Researcher: The target is an HTH HARE-type domain-containing protein from Actinomycetes: MAERRRPGAVRDSILRAYDAQKKGSELTVAEIRDAVSADLGEDVPSSSVRSYLNINTPDKFIRTARGTYRLVRR

The starting antibody Fv, with heavy (HC) and light (LC) chains each numbered sequentially, is: VH: QVQLVQSGAEVKKPGASVKVSCKGSGYTFTNYFIHWVRQAPGQRLEWIGEILSSTGSTRYNQKFKGRVTLTVDISASTAYMELSSLRSEDTAVYYCARALFLNPIFDIWGQGTLVTVSS VL: DVVMTQSPLSLPVTPGEPASISCRSSQSVQLSSGKNFLNWYLQKPGQSPQLLIYGASNRFSGVPDRFSGSGSGTDFTLKISRVEAEDVGVYYCMQKLRLPPTFGQGTKVEIK

A model of the two together, with the target as the first chain:
């Protein structure tokens, strides 16, 4: 339907994924990608998810294992 | 154990509003979305909208935009759906169901609330 | 909206016999990862819907192994290997990839 990306849509959806989890939850890139894609109704590349997580590590995220991240606060 | 319990049946006149409650128990309410789905007699299930229990963030089916409002009361572990400007075609059983963000399946459903709109 | 089309809409079966229900979506409900956002629900008479299958082929906890799902993309099938009296009701497929989530028309399974 929409062939587009609203600025910050992937970021907002990733943060929603963590908001819907127990504090301290660890999520894999694959889990986030699939859930974010369903949330946005479009096929989101794993590279977009990985890029956002990596750019914001360690400021917003902690990498707890290969491809696995948790939110720093909250 | 894990359950969603909805408020009782309602009879309304055209033009009125209805507010249906959905109380969750046996699980961490704030980890889930609450979705609302209705079923008119002899019709397929129809998604109304969703609300994230932790933040109150909502999305609605465009079909109901402007007439439906979803809210939560975290302290009561209860979600609400209010539908305004009721019409006879809004006569249906209204269900709440929970879903996780990561696995968007409706694993637990409320028992349903019959709303009858009649003149 | 993504249109979900089920067939048949009415399925009378003899107890112990197999049943098969088809669901087609007007758009793909499969991501490039391979994951299908297609679920099956059963609504028994007088009850709320209950989840049977998610992700096209995964049985939900407590669902008997006589239920199985298959398919991908736009074409999906629910099978019941041997129908029992307790399986009576209306079966719905549902997609939850695109907004709004949409359901099929339902397939009413009855014992004859």
């Amino acid at each position: 339907m929409a062939e587009r990306r609203r600025p910050g849509a992937v970021r907002d959806s990733i943060l929603r994924a963590y908001d819907a989890q127990k504090k301290g939850s660890e999520l894999t890139v694959a889990e986030i990608r699939d859930a974010v894609s369903a949330d946005l109704g479009e096929d989101v590349p794993s590279s977009s998810v990985r890029s956002y997580l990596n750019i914001n590590t360690p400021d917003k995220f902690i990498r707890t294992a290969r491809g696995t991240y948790r939110l720093v606060r909250r | 154990q894990v359950q969603l319990v909805q408020s009782g049946a309602e009879v309304k006149k055209p033009g009125a509003s209805v507010k249906v409650s959905c109380k969750g128990s046996g699980y961490t309410f704030t980890n889930y979305f609450i979705h609302w789905v209705r079923q008119a007699p002899g019709q397929r299930l129809e998604w109304i909208g969703e609300i994230l229990s932790s933040t109150g963030s909502t999305r609605y089916n465009q079909k109901f935009k402007g007439r439906v409002t979803l809210t939560v009361d975290i302290s009561a572990s209860t979600a609400y759906m209010e539908l305004s400007s009721l019409r006879s075609e809004d006569t249906a059983v209204y269900y709440c169901a929970r879903a996780l963000f990561l696995n968007p399946i409706f694993d637990i459903w409320g028992q349903g609330t019959l709303v009858t709109v009649s003149s | 909206d993504v249109v979900m089309t089920q067939s048949p809409l009415s399925l009378p079966v003899t107890p112990g016999e197999p049943a098969s229900i088809s669901c087609r979506s007007s758009q793909s409900v499969q991501l490039s990862s391979g994951k299908n956002f297609l679920n099956w629900y059963l609504q028994k008479p007088g009850q709320s819907p209950q989840l049977l299958i998610y992700g096209a082929s995964n049985r939900f906890s407590g669902v008997p192994d006589r239920f199985s799902g298959s398919g991908s993309g736009t074409d999906f099938t629910l099978k019941i290997s041997r129908v029992e009296a307790e399986d009576v009701g209306v079966y719905y497929c549902m997609q939850k990839l695109r907004l709004p989530p949409t359901f099929g028309q339902g397939t009413k399974v009855e014992i004859k």

Modeller: All structures and binding effects here are predictions, not experimental findings.

Researcher: HC F101 in CDR-H3 lies against target R16, A17, A20, A35 and D39, while LC L31 in CDR-L1 touches target D34, S37 and D43. Would you anticipate weaker binding from HC F101→M + LC L31→Y?

Modeller: Yes, far weaker binding is anticipated. The mutant has no reliable pose, so neither substitution can be singled out. The starting design remains our reference.

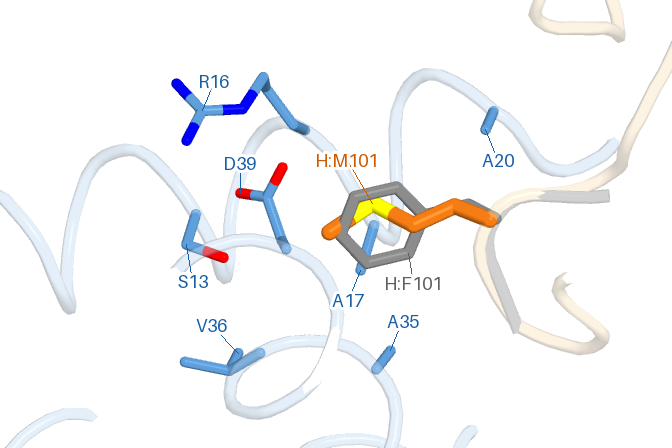
HC F101→M near target R16, A20 and D39, with the old side chain gray, the new one orange and target residues blue. Each close-up shows one of several predicted models, with close polar atoms joined by dashes; some don't hold up in repeat predictions, and the text doesn't count them.

Researcher: LC F37 in CDR-L1 rests on target D34 and A38. Does LC F37→Y improve affinity?

Modeller: Yes, predicted affinity improves, making this the reference. Tyrosine keeps only target A38, but LC K35 gains a salt bridge to target D34, which loses its hydrogen bond to LC S33. LC L31 trades target D34 for E42, and LC L97 trades target A38 for G41. The benefit may come from this resettling of neighbours.

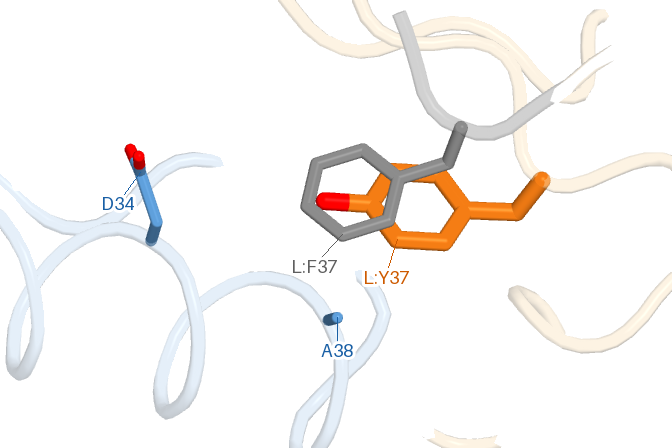
LC F37→Y beside target D34 and A38.

Researcher: LC R98 in CDR-L3 hydrogen-bonds to the backbone of target G41. Is LC R98→K a stronger or weaker binder?

Modeller: Stronger, by prediction, and it becomes the reference. Lysine keeps the same charge and hydrogen bond, so the contacts don't explain the gain.

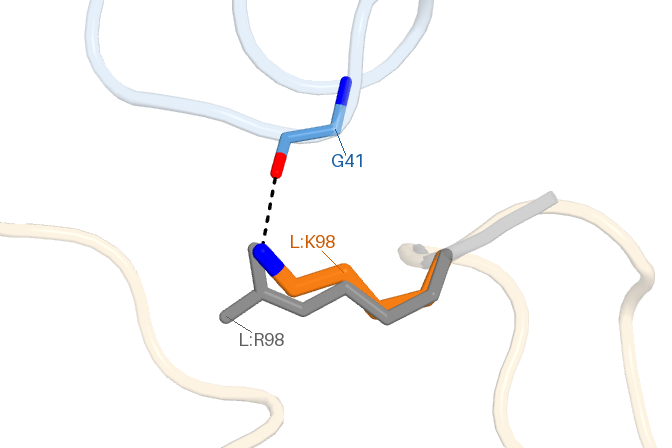
LC R98→K beside target G41.

Researcher: LC L31 now touches target S37, E42 and D43. Would LC L31→H leave binding unaffected?

Modeller: No, predicted binding drops sharply, and no dependable pose emerges. A flat, polar ring may fit poorly where the aliphatic leucine sits.

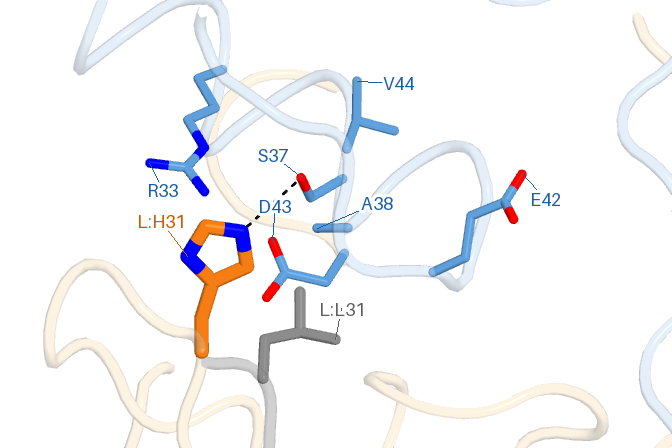
LC L31→H near target S37, E42 and D43.

Researcher: HC R59 in CDR-H2 forms a salt bridge with target D39 and hydrogen-bonds to its backbone, though it sits near the target's positive R16. Should we anticipate weaker binding from HC R59→N?

Modeller: Yes, weaker binding is anticipated. Asparagine makes no lasting contact, and light-chain contacts shift from target G41 and E42 toward D34. Short and neutral, it probably cannot replace arginine's hold on the aspartate.

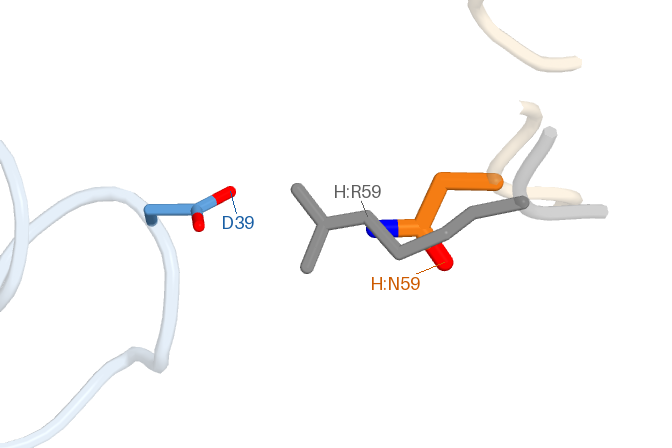
HC R59→N beside target D39.

Researcher: Does HC R59→K, at that same contact with target D39, give better affinity than the reference?

Modeller: No, computed affinity is about equal, so arginine stays. Lysine keeps both bonds to target D39, although the light chain shifts much as it does with asparagine. That suggests a long, positive side chain is what matters.

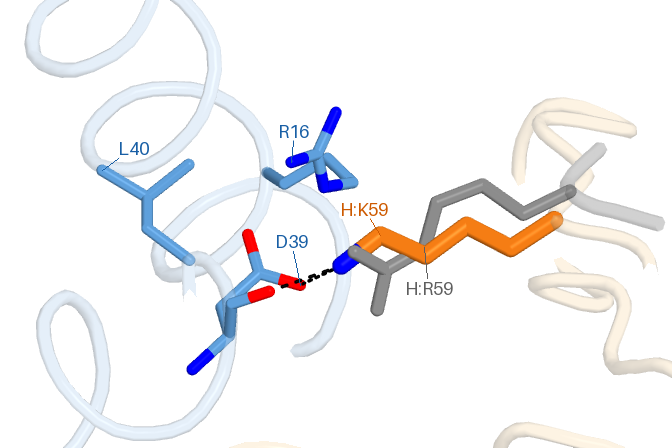
HC R59→K near target R16 and D39.

Researcher: HC N31 in CDR-H1 grazes target A20, Q21 and K22. LC S32 in CDR-L1 hydrogen-bonds to target D43 through both backbone and side chain. Is HC N31→S + LC S32→K stronger or weaker?

Modeller: Neither: it is modelled about on par, and the reference stands. HC S31 only brushes target A20. LC K32 keeps the backbone bond and leans on target D43, perhaps making up for the lost hydroxyl bond.

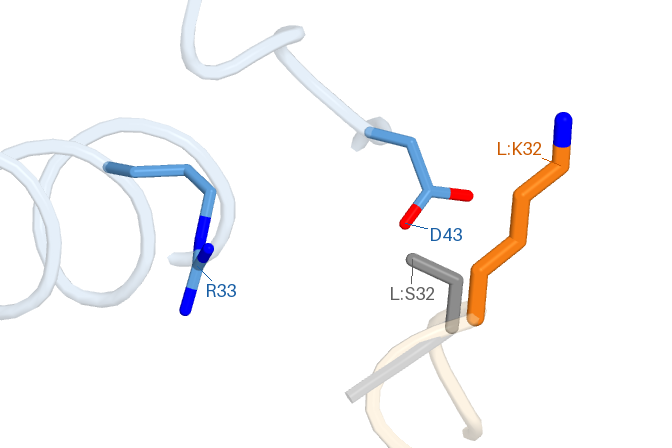
LC S32→K near target R33 and D43.

Researcher: Would LC S32→K alone, replacing that serine at target D43, leave binding unaffected?

Modeller: Yes, predicted binding is essentially unchanged, and serine stays. The backbone bond again survives, while lysine touches the aspartate without a salt bridge, which may be why its charge adds nothing.

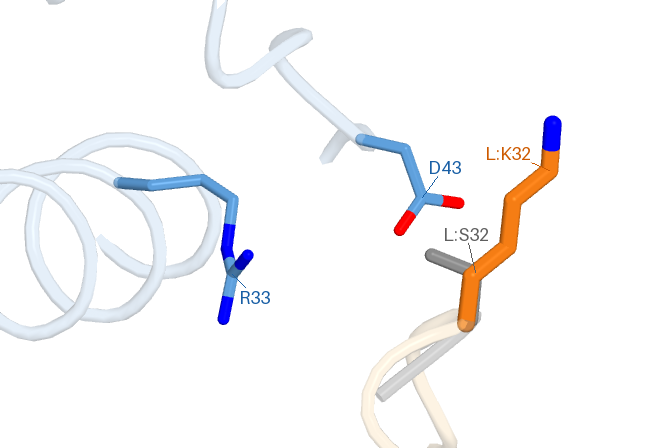
LC S32→K beside target R33 and D43.

Researcher: Would you expect LC L31→R, replacing the leucine against target S37, E42 and D43, to bind less well?

Modeller: Yes, much weaker binding is expected, with no trustworthy pose. Two nearby acids apparently don't make a positive charge a substitute for leucine's fit.

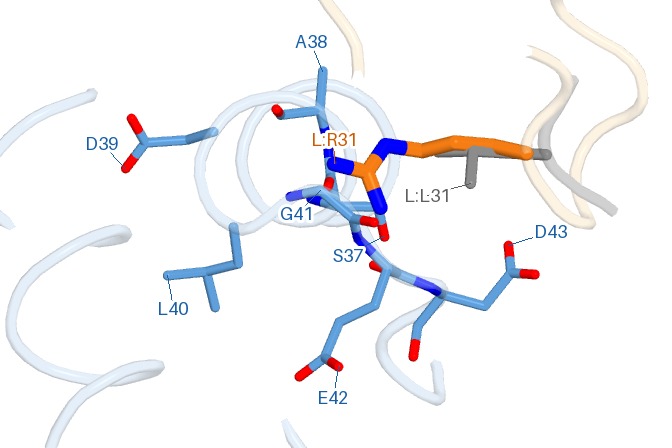
LC L31→R laid onto the reference pose, near target S37, E42 and D43.

Researcher: HC F101 spans target R16, A17, A20, A35 and D39. Does HC F101→P give better affinity?

Modeller: No, predicted affinity is far poorer. Proline reaches only target A20, although HC L102 picks up target A35. The small helical alanines likely leave a surface that a broad aromatic ring can cover and proline cannot. Proline may also distort the loop.

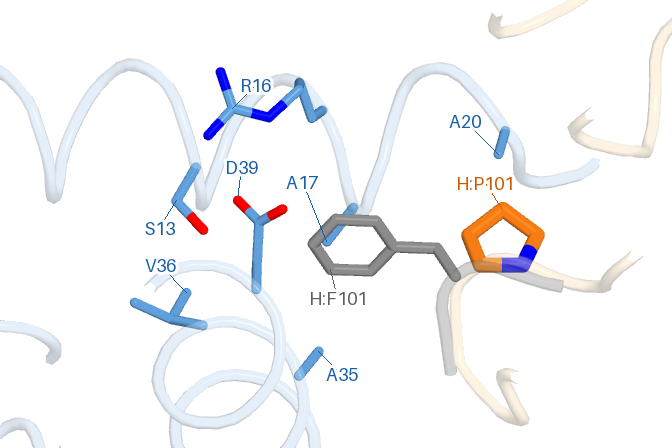
HC F101→P near target R16, A17, A20, A35 and D39.

Researcher: Is LC L31→D, at leucine's contact with target S37, E42 and D43, stronger or weaker?

Modeller: Far weaker in the prediction, with no settled pose. Repulsion from the acids could contribute, but histidine and arginine fare badly too, so losing leucine's hydrophobic shape is the likelier common cause.

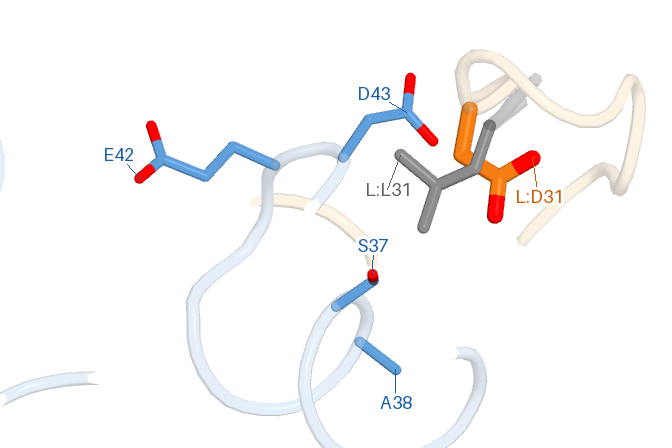
LC L31→D laid onto the reference pose, near target S37, E42 and D43.

Researcher: HC F33 in CDR-H1 just brushes target R16, and HC L100 in CDR-H3 has no stable target contact. Would HC F33→I + HC L100→G leave binding unaffected?

Modeller: No, predicted binding rises, and this mutant becomes the reference. Neither new residue holds a contact, but HC L52 now meets target R16. Trimming bulk may let the loops settle closer, though the credit cannot be divided between the substitutions.

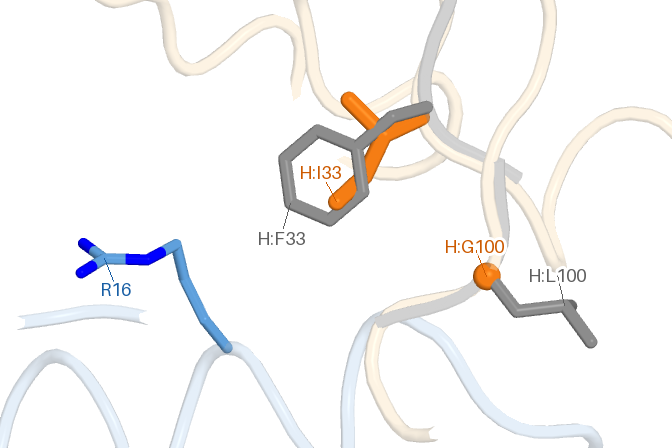
HC F33→I + HC L100→G with target R16.

Researcher: Would you anticipate weaker binding from HC F101→N + LC L31→V? They replace the ring over the target's alanines and the leucine on target S37, E42 and D43.

Modeller: Yes, a large loss is anticipated. Asparagine only grazes target A20 and Q21, and valine retains just target D43. Contacts with target K22 and G41 also disappear, despite new hydrogen bonds to target R33 and D34. Reduced nonpolar packing at either position could be responsible.

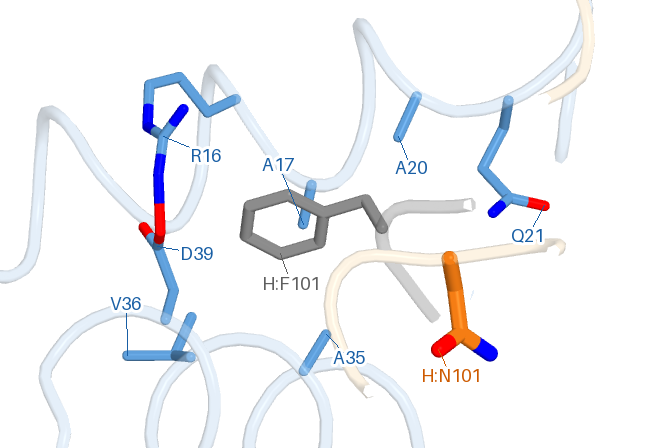
HC F101→N near target R16, A20, Q21 and D39.

Researcher: LC L97 in CDR-L3 rests against target G41. Does LC L97→S improve affinity?

Modeller: No, computed affinity is poorer. Serine merely skims target G41 and E42, LC K98 loses its hydrogen bond, and LC L31 loses target E42. Leucine's bulk probably helps seat its neighbours against this target loop.

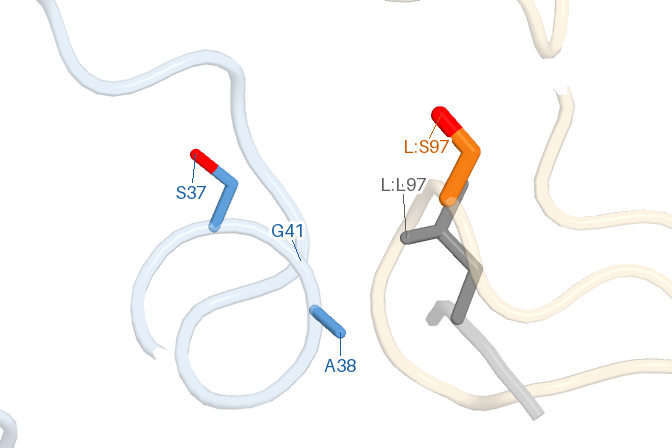
LC L97→S near target S37, A38 and G41.

Researcher: LC K35 in CDR-L1 forms a salt bridge with target D34. Is LC K35→N stronger or weaker?

Modeller: Neither, by prediction, so lysine stays. Asparagine loses the contact at no evident cost, perhaps because the bridge's attraction only just repays the removal of water from its charges.

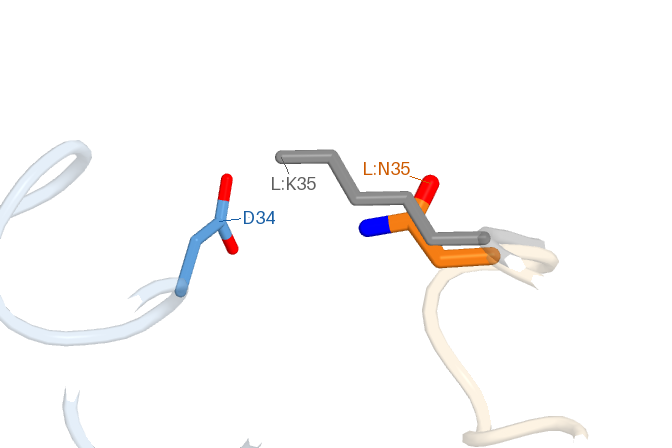
LC K35→N beside target D34.

Researcher: LC S32 still makes its backbone and side-chain bonds to target D43. Would LC S32→K leave this reference's binding unaffected?

Modeller: Yes, modelled binding is about the same, and lysine isn't adopted. It again rests on the aspartate and preserves the backbone bond, suggesting that the hydroxyl is dispensable.

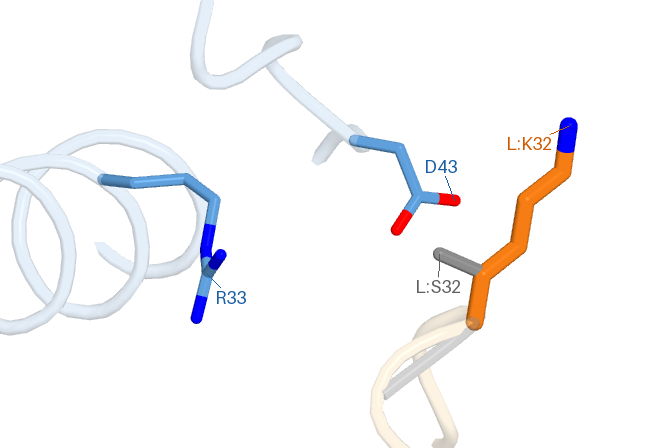
LC S32→K with target R33 and D43.

Researcher: LC Y37 sits on target A38. Should we expect LC Y37→N to bind less well?

Modeller: Yes, far weaker binding is expected. Asparagine hardly reaches target A38, LC L31 loses target S37 and E42, and LC L97 loses target G41. An aromatic ring here seems to support the surrounding light-chain packing.

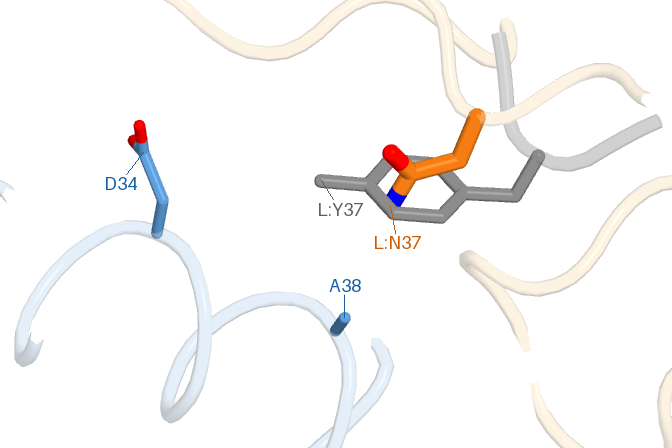
LC Y37→N beside target D34 and A38.

Researcher: Which design is best overall?

Modeller: The one carrying HC F33→I + HC L100→G + LC F37→Y + LC R98→K. It is predicted to bind far better than the start, with a confidently modelled interface: VH: QVQLVQSGAEVKKPGASVKVSCKGSGYTFTNYIIHWVRQAPGQRLEWIGEILSSTGSTRYNQKFKGRVTLTVDISASTAYMELSSLRSEDTAVYYCARAGFLNPIFDIWGQGTLVTVSS VL: DVVMTQSPLSLPVTPGEPASISCRSSQSVQLSSGKNYLNWYLQKPGQSPQLLIYGASNRFSGVPDRFSGSGSGTDFTLKISRVEAEDVGVYYCMQKLKLPPTFGQGTKVEIK

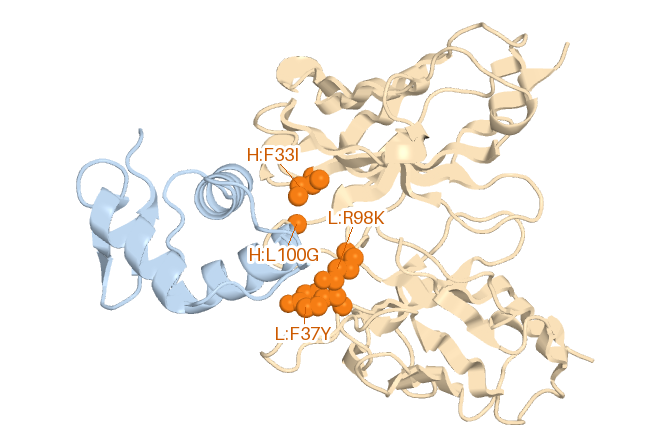
The final complex, with the target pale blue, the binder pale orange and side chains that differ from the start as orange spheres.

Researcher: What does this target want from a binder?

Modeller: The predictions favor well-fitted nonpolar packing, despite the site's many acids. That means phenylalanine at HC 101 over target A17, A20 and A35, and an aromatic ring, preferably tyrosine, at LC 37 on target A38. Leucine suits LC 31, against target S37, E42 and D43, and LC 97, against target G41.

They also favor arginine or lysine at HC 59 for target D39, lysine over arginine at LC 98, and the smaller pair HC I33 and HC G100. LC 32 tolerates lysine, and LC 35 tolerates asparagine. They argue against charged or polar replacements at LC 31, proline at HC 101, and short polar side chains at HC 59, LC 37 or LC 97.